Sequence variants of a nanobody against a bacterial DUF4258 protein

The target was a bacterial DUF4258 domain-containing protein: MGEIKAFKMTRERFEKLVNRLAADSSNITFINNCTHGDWERAVNYRQMLVCLQKGSVLSDPRWDEESQTHIGNMGRFHAGQDIVLEIALEKKQHLYVINVCQ

The binder, a nanobody numbered sequentially along its chain, started as: QVQLVETGGGLVQPGGSLRLSCTASGFTFSFKNMYWVRQAPGKGLEWLSGINYDGDVKSYARSVKGRFTISRDNAKNTLYLQMNSLQPDDTAVYFCVKASFSLEEKESHIYWGQGTQVTVSS

The two are predicted to dock like this:
Amino acid sequence: MGEIKAFKMTRERFEKLVNRLAADSSNITFINNCTHGDWERAVNYRQMLVCLQKGSVLSDPRWDEESQTHIGNMGRFHAGQDIVLEIALEKKQHLYVINVCQ
Amino acid sequence: QVQLVETGGGLVQPGGSLRLSCTASGFTFSFKNMYWVRQAPGKGLEWLSGINYDGDVKSYARSVKGRFTISRDNAKNTLYLQMNSLQPDDTAVYFCVKASFSLEEKESHIYWGQGTQVTVSS
Repeated sequence: MGEIKAFKMTRERFEKLVNRLAADSSNITFINNCTHGDWERAVNYRQMLVCLQKGSVLSDPRWDEESQTHIGNMGRFHAGQDIVLEIALEKKQHLYVINVCQ
Repeated sequence: QVQLVETGGGLVQPGGSLRLSCTASGFTFSFKNMYWVRQAPGKGLEWLSGINYDGDVKSYARSVKGRFTISRDNAKNTLYLQMNSLQPDDTAVYFCVKASFSLEEKESHIYWGQGTQVTVSS
């Protein structure tokens, strides 16, 4: 039986997919507990959206066997505001923001 | 079964230092971002620090930045928190945390250790 290998998900490919998908907010789901424990400072959706659209991929994305998605980190460091997102990419079609750090 | 076991807590005087360890099992540690969280008496949970799976990206809450250092040793499946310049306000139970995303449920599941007590007192 033949084995079909997925193409390697590079930083560049991951970033392009995230940028493209983030242009349309219907492609983005923010997971219910994606903010860290400081709920008063929790979600600035504009900062997260800008990070998805203009941020840099910080680490090589990985195939996560547990979730069956490619998972990567994306960060934006601007004007003293540092934000890092953990992102799961479903089949190149949808983004899940699964953690946010400042 | 995911297991997270924190050690290294104890009683320390103000200005002192402690190093916490968290030994992980039941998952591929080197593929997962890890976090430290604490809960002081009578207070809610406070996120302290996170580190990505490679150890290249670290983040800190403002309350601990400059005093605490997160690190990991993927060969030993161990997460660390070096805590310097400890003050009475740092008294809390400290937890090692793993978040696992489930695409089927569209949510993250949080796994906690049992915690280790840190007490800073004269």

All structures and outcomes here were computed rather than measured, so read every effect on binding as a prediction.

The first round tested F31Q in the binder's CDR1. Against the target, this variant was predicted to perform better than the starting design, and it became the current lead. The phenylalanine had rested against target R62, whereas glutamine only brushed target R62, W63, D64 and E65, and binder Y53 lost its packing with target S59. A polar amide may suit this highly charged stretch better than an aromatic ring, though such light contacts did not fully explain the gain.

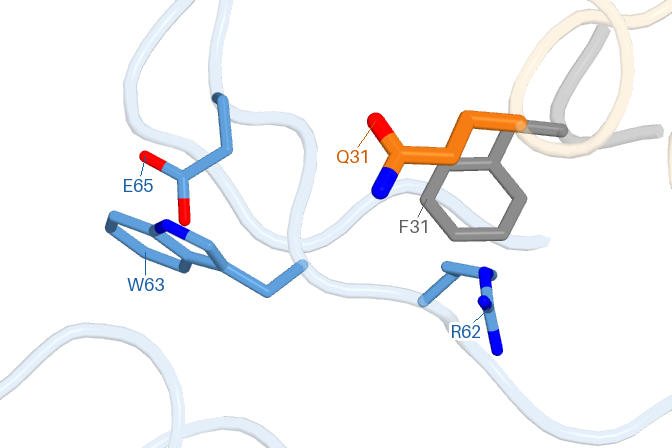
F31Q beside target R62, W63 and E65, with the old side chain in gray, the new one in orange and target residues in blue. Each close-up shows one of several predicted models, with close polar atoms joined by dashes; a bond that most other predictions lack is treated as absent in the text.

Round two brought S108I in CDR3. The mutation improved predicted affinity and was carried forward. Serine had made a backbone hydrogen bond with target N33, while isoleucine nestled against target N33 and I98, plausibly giving the latter a useful nonpolar partner. Elsewhere, binder Q31 gained hydrogen bonds to the backbone of target W63 and E65, and binder S30 gained a backbone hydrogen bond to target R62, although binder Y35 and W47 gave up contacts.

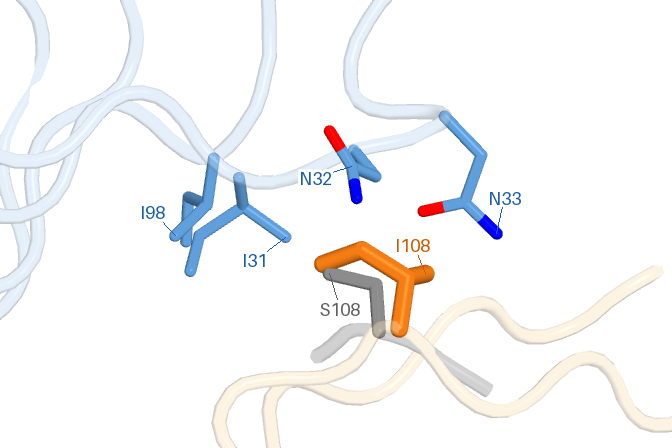
S108I with target I31, N32, N33 and I98.

Round three tried I108F at the same position. In the models, this variant seemed to bind less strongly than the current lead, so isoleucine stayed. Phenylalanine still met target I98 but no longer target N33, and binder F101 lost touch with target S67. Hydrophobicity alone was apparently not enough, and the broad, flat ring may have fitted less well than a branched chain.

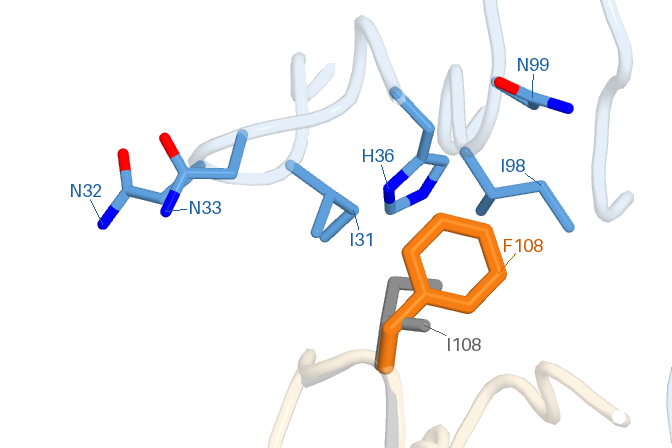
I108F with target I31, N32, N33, H36, I98 and N99.

Round four moved to CDR2 with N52Y. The variant's computed performance was on par with the current lead, and it was not adopted. Asparagine had hydrogen-bonded to target N73, and tyrosine leaned on that residue instead. Binder Y53 lost its bond to the backbone of target I71, and binder V57 parted from target L58. The ring's packing may have roughly repaid these losses.

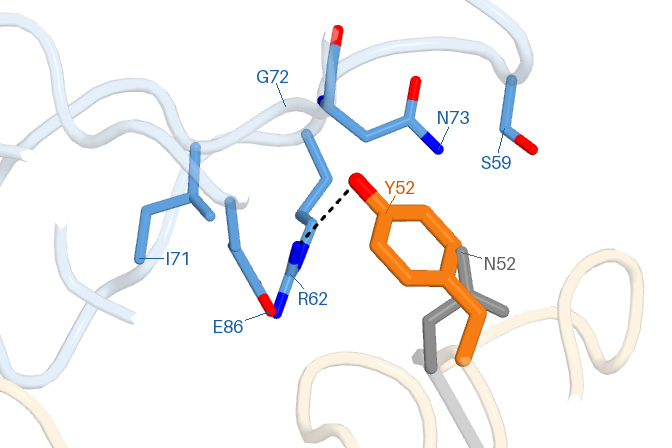
N52Y with target S59, R62, I71, G72, N73 and E86.

Round five made K106V in CDR3. This weakened predicted affinity, so lysine was retained. The lysine had lain along target Y96, and valine touched both target Y96 and I31. However, binder L103 lost contact with target S67, and binder S30 lost its bond to target R62. A long, charged side chain may suit this spot better than a short, greasy one, but the local contacts did not show why.

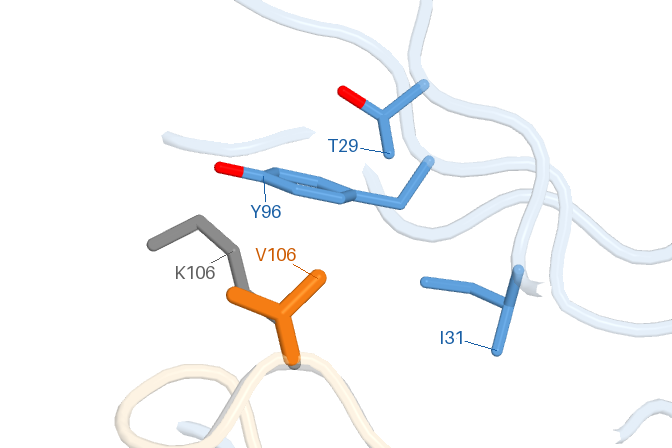
K106V with target T29, I31 and Y96.

Round six tested K32Y in CDR1. The prediction suggested weaker binding than the current lead's, and the mutation was dropped. Lysine had formed salt bridges with target D64 and E66. Tyrosine stayed against E66 and hydrogen-bonded to it, but a neutral side chain cannot balance an acidic patch, which was probably the main cost. Binder Q31 also lost its bonds to the target backbone.

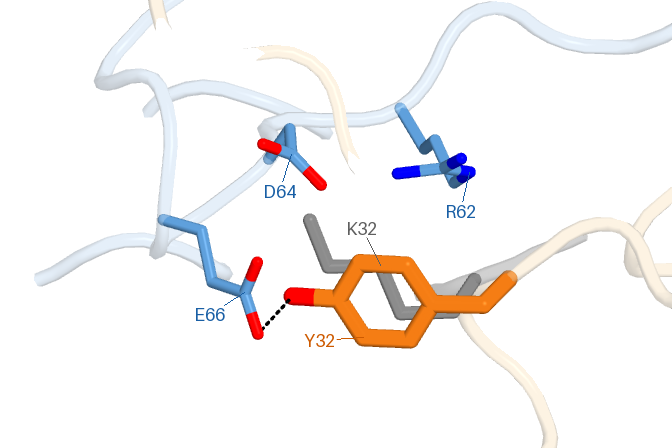
K32Y with target R62, D64 and E66.

Round seven introduced F101L in CDR3. Against the target, this variant was computed to perform worse than the current lead, which stayed unchanged. Phenylalanine had sat among target I31, S67, A88, Y96 and I98, a mostly hydrophobic group. Leucine kept I31, S67 and I98 but lost A88 and Y96, suggesting that it was too small to span the patch. Hydrogen bonds from binder Q31 were lost too, and binder Y35 switched partners from target N99 to E86.

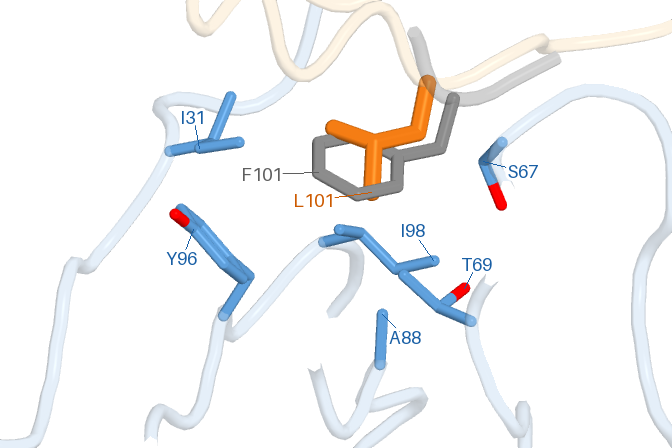
F101L with target I31, S67, T69, A88, Y96 and I98.

Round eight tried F101V at that same site. It sharply weakened predicted affinity, and phenylalanine remained. The binder could not be placed on the target with confidence, so there were no new contacts to interpret. Taken with the leucine result, this suggested that the penalty grew as the side chain covering the hydrophobic patch shrank.

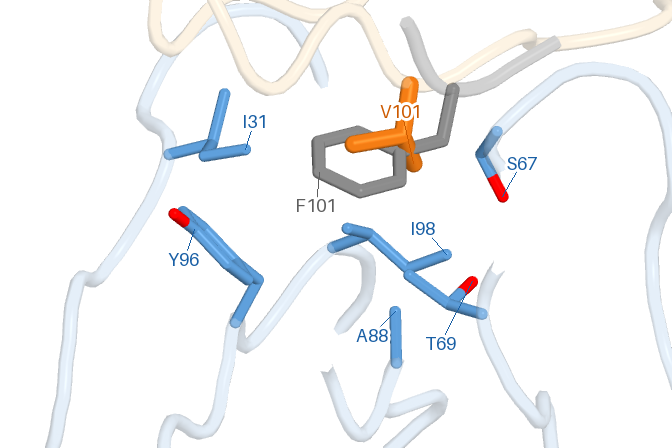
F101V with target I31, S67, T69, A88, Y96 and I98.

Round nine made I108T in CDR3. The modelled variant appeared to bind less strongly than the current lead and was set aside. Where isoleucine had pressed against target N33 and I98, threonine only grazed target I31 and I98. Binder N33 and Y35 gained contacts, while binder S30 and Q31 lost hydrogen bonds. Threonine is branched like isoleucine but shorter and polar, so the variants at this position together pointed to a preference for a medium-sized aliphatic chain.

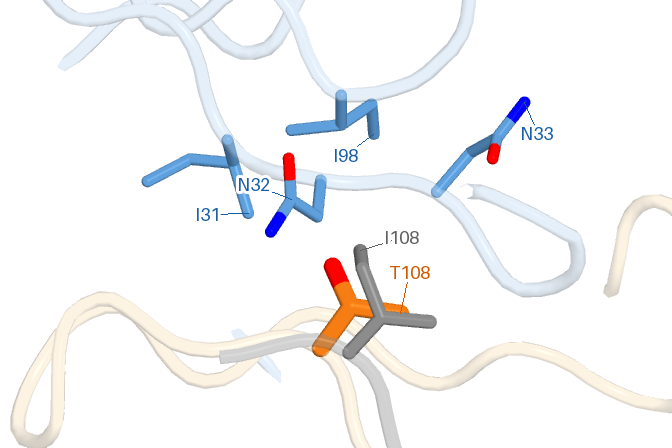
I108T with target I31, N32, N33 and I98.

Round ten tested Y53N in CDR2. Its predicted performance was level with the current lead, which kept its tyrosine. That tyrosine had hydrogen-bonded to target S59 and the backbone of target D60 and I71, while lying against target R62 and I71. Asparagine held on to R62 alone and added a hydrogen bond to it. The new bond may have compensated, but the contacts did not readily explain how so much could be lost at no clear cost.

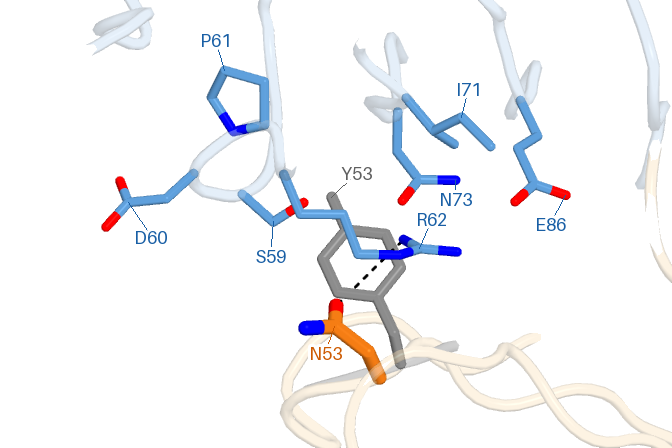
Y53N with target S59, D60, P61, R62, I71, N73 and E86.

Round eleven brought K106R in CDR3. It left predicted affinity about where it was, and lysine stayed. Arginine preserved the packing with target Y96 and added a hydrogen bond to it, without evident benefit. Set beside the valine result, this fitted the idea that length or positive charge mattered here, since lysine and arginine share both.

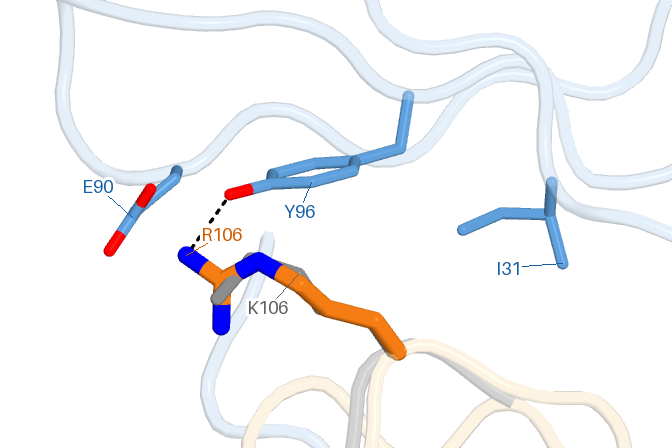
K106R with target I31, E90 and Y96.

Round twelve tried F27L in CDR1. By the prediction, this variant seemed to bind less tightly than the current lead, and it was not kept. Phenylalanine had only skimmed target E66, and leucine had no consistent target contact. Yet binder Q31 lost its bonds to the target backbone, as did binder Y53 with target I71. The ring may have helped indirectly by supporting the shape of CDR1.

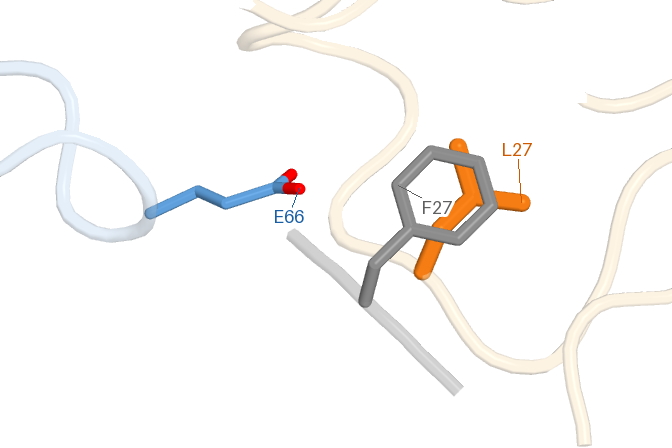
F27L with target E66.

Round thirteen made N33Y in the binder's CDR1. Against the target, the variant was predicted to outperform the current lead, and it took over that role. Asparagine had hydrogen-bonded to target E86, whereas tyrosine lay across target E86 and C101. Covering more of these strands with a large ring was plausibly worth more than an exposed polar bond, which has to compete with water.

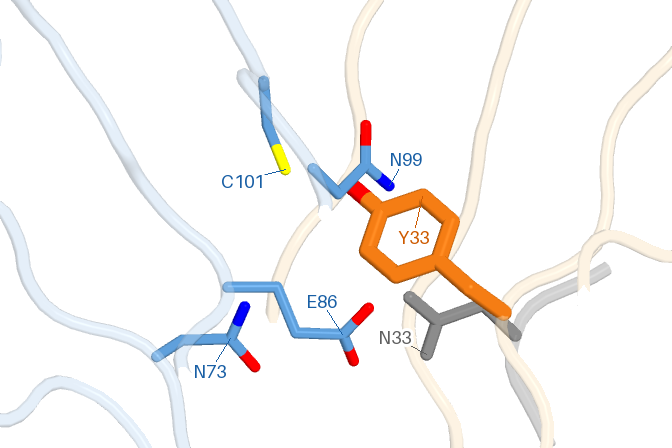
Binder N33Y with target N73, E86, N99 and C101.

Round fourteen tested V57N in CDR2. The mutation lowered computed affinity, so valine stayed. Valine had sat against target N73, while asparagine made only glancing contact with target L58 and V84. Those nonpolar neighbours offer an amide no side-chain hydrogen bonds, which may explain the preference for valine.

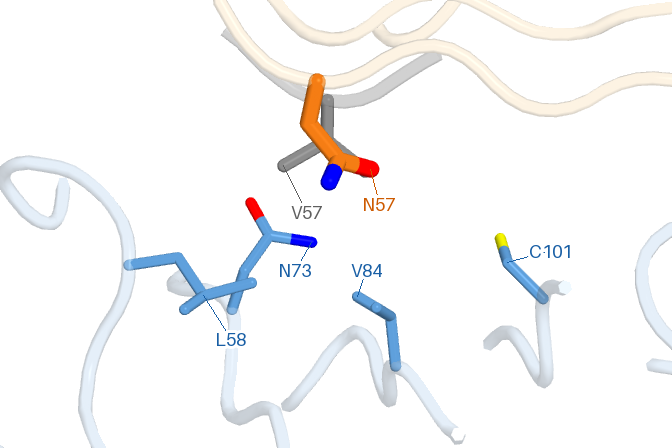
V57N with target L58, N73, V84 and C101.

Round fifteen introduced S59D in the binder's CDR2. In the models it seemed to bind about as strongly as the current lead, and serine was retained. Serine had scarcely reached target Q102. Aspartate formed a salt bridge with target R41, touched target C101 and hydrogen-bonded to the backbone of target Q102, but binder Y35 lost its bond to target N99. That loss, along with the cost of stripping water from a charged group, may have cancelled the gains.

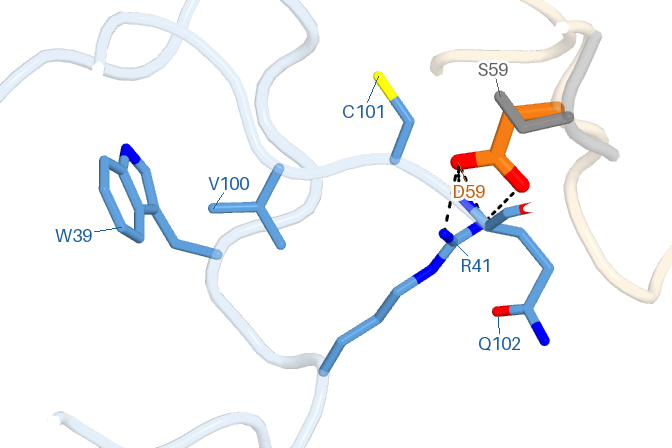
Binder S59D with target W39, R41, V100, C101 and Q102.

Round sixteen tried I110Y in CDR3. This variant was predicted to perform better than the current lead and replaced it. Isoleucine had made no lasting contact with the target. Tyrosine settled against target H36 and hydrogen-bonded to both H36 and the backbone of target N33, so its longer reach and hydroxyl probably let it engage this loop. Binder I108 also picked up target C34, and binder framework residue R62 met target D38, although binder Y33 let go of target C101.

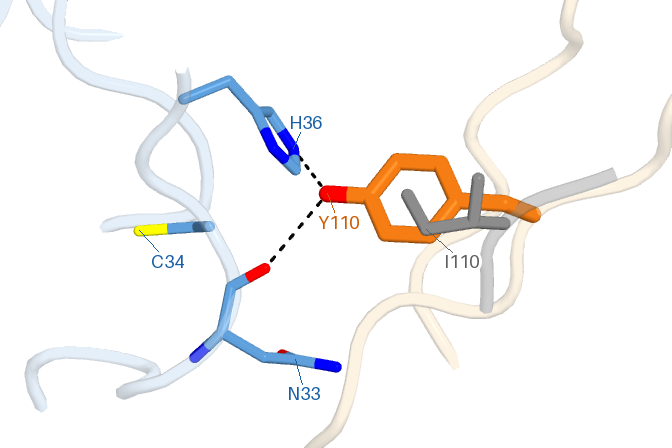
I110Y with target N33, C34 and H36.

The best design overall combined F31Q, N33Y, S108I and I110Y. It was predicted to bind far better than the start, with a confidently modelled interface, and its sequence was: QVQLVETGGGLVQPGGSLRLSCTASGFTFSQKYMYWVRQAPGKGLEWLSGINYDGDVKSYARSVKGRFTISRDNAKNTLYLQMNSLQPDDTAVYFCVKASFSLEEKEIHYYWGQGTQVTVSS

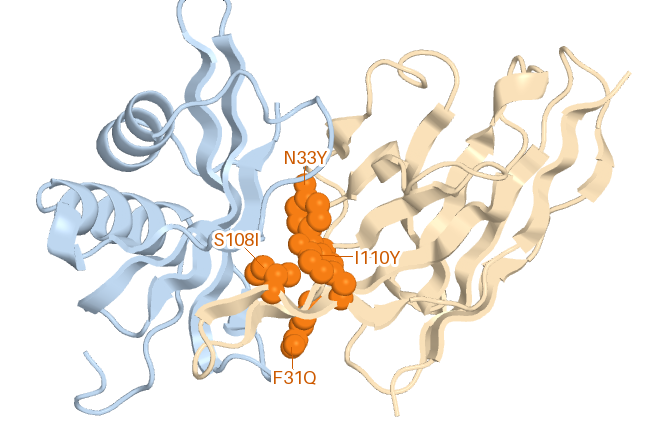
The whole final complex, with the target in pale blue, the binder in pale orange and the side chains changed by F31Q, N33Y, S108I and I110Y as orange spheres.

For this target, the predictions favored a CDR3 that covered the hydrophobic surface around target I31, A88, Y96 and I98. That meant a large aromatic ring at binder position 101, a medium-sized aliphatic chain at 108 and a long basic residue, lysine or arginine, at 106. They also favored positive charge opposite target D64 and E66, supplied by binder K32, with binder K98 also pairing with E66. Around these anchors, the preferred binder residues were tyrosine at 110 for the loop bearing target H36, tyrosine at 33 over target E86, a polar glutamine at 31 beside the target backbone and a nonpolar valine at 57.

The predictions argued against shrinking binder F101 above all. They also disfavored replacing binder K32 or K106 with the neutral residues tried, putting an aromatic or small polar residue at 108, making 57 polar, and trading the F27 ring for leucine even though it hardly met the target. Binder positions 52, 53 and 59 tolerated the alternatives tested, and an added hydrogen bond or salt bridge did not by itself guarantee better predicted binding.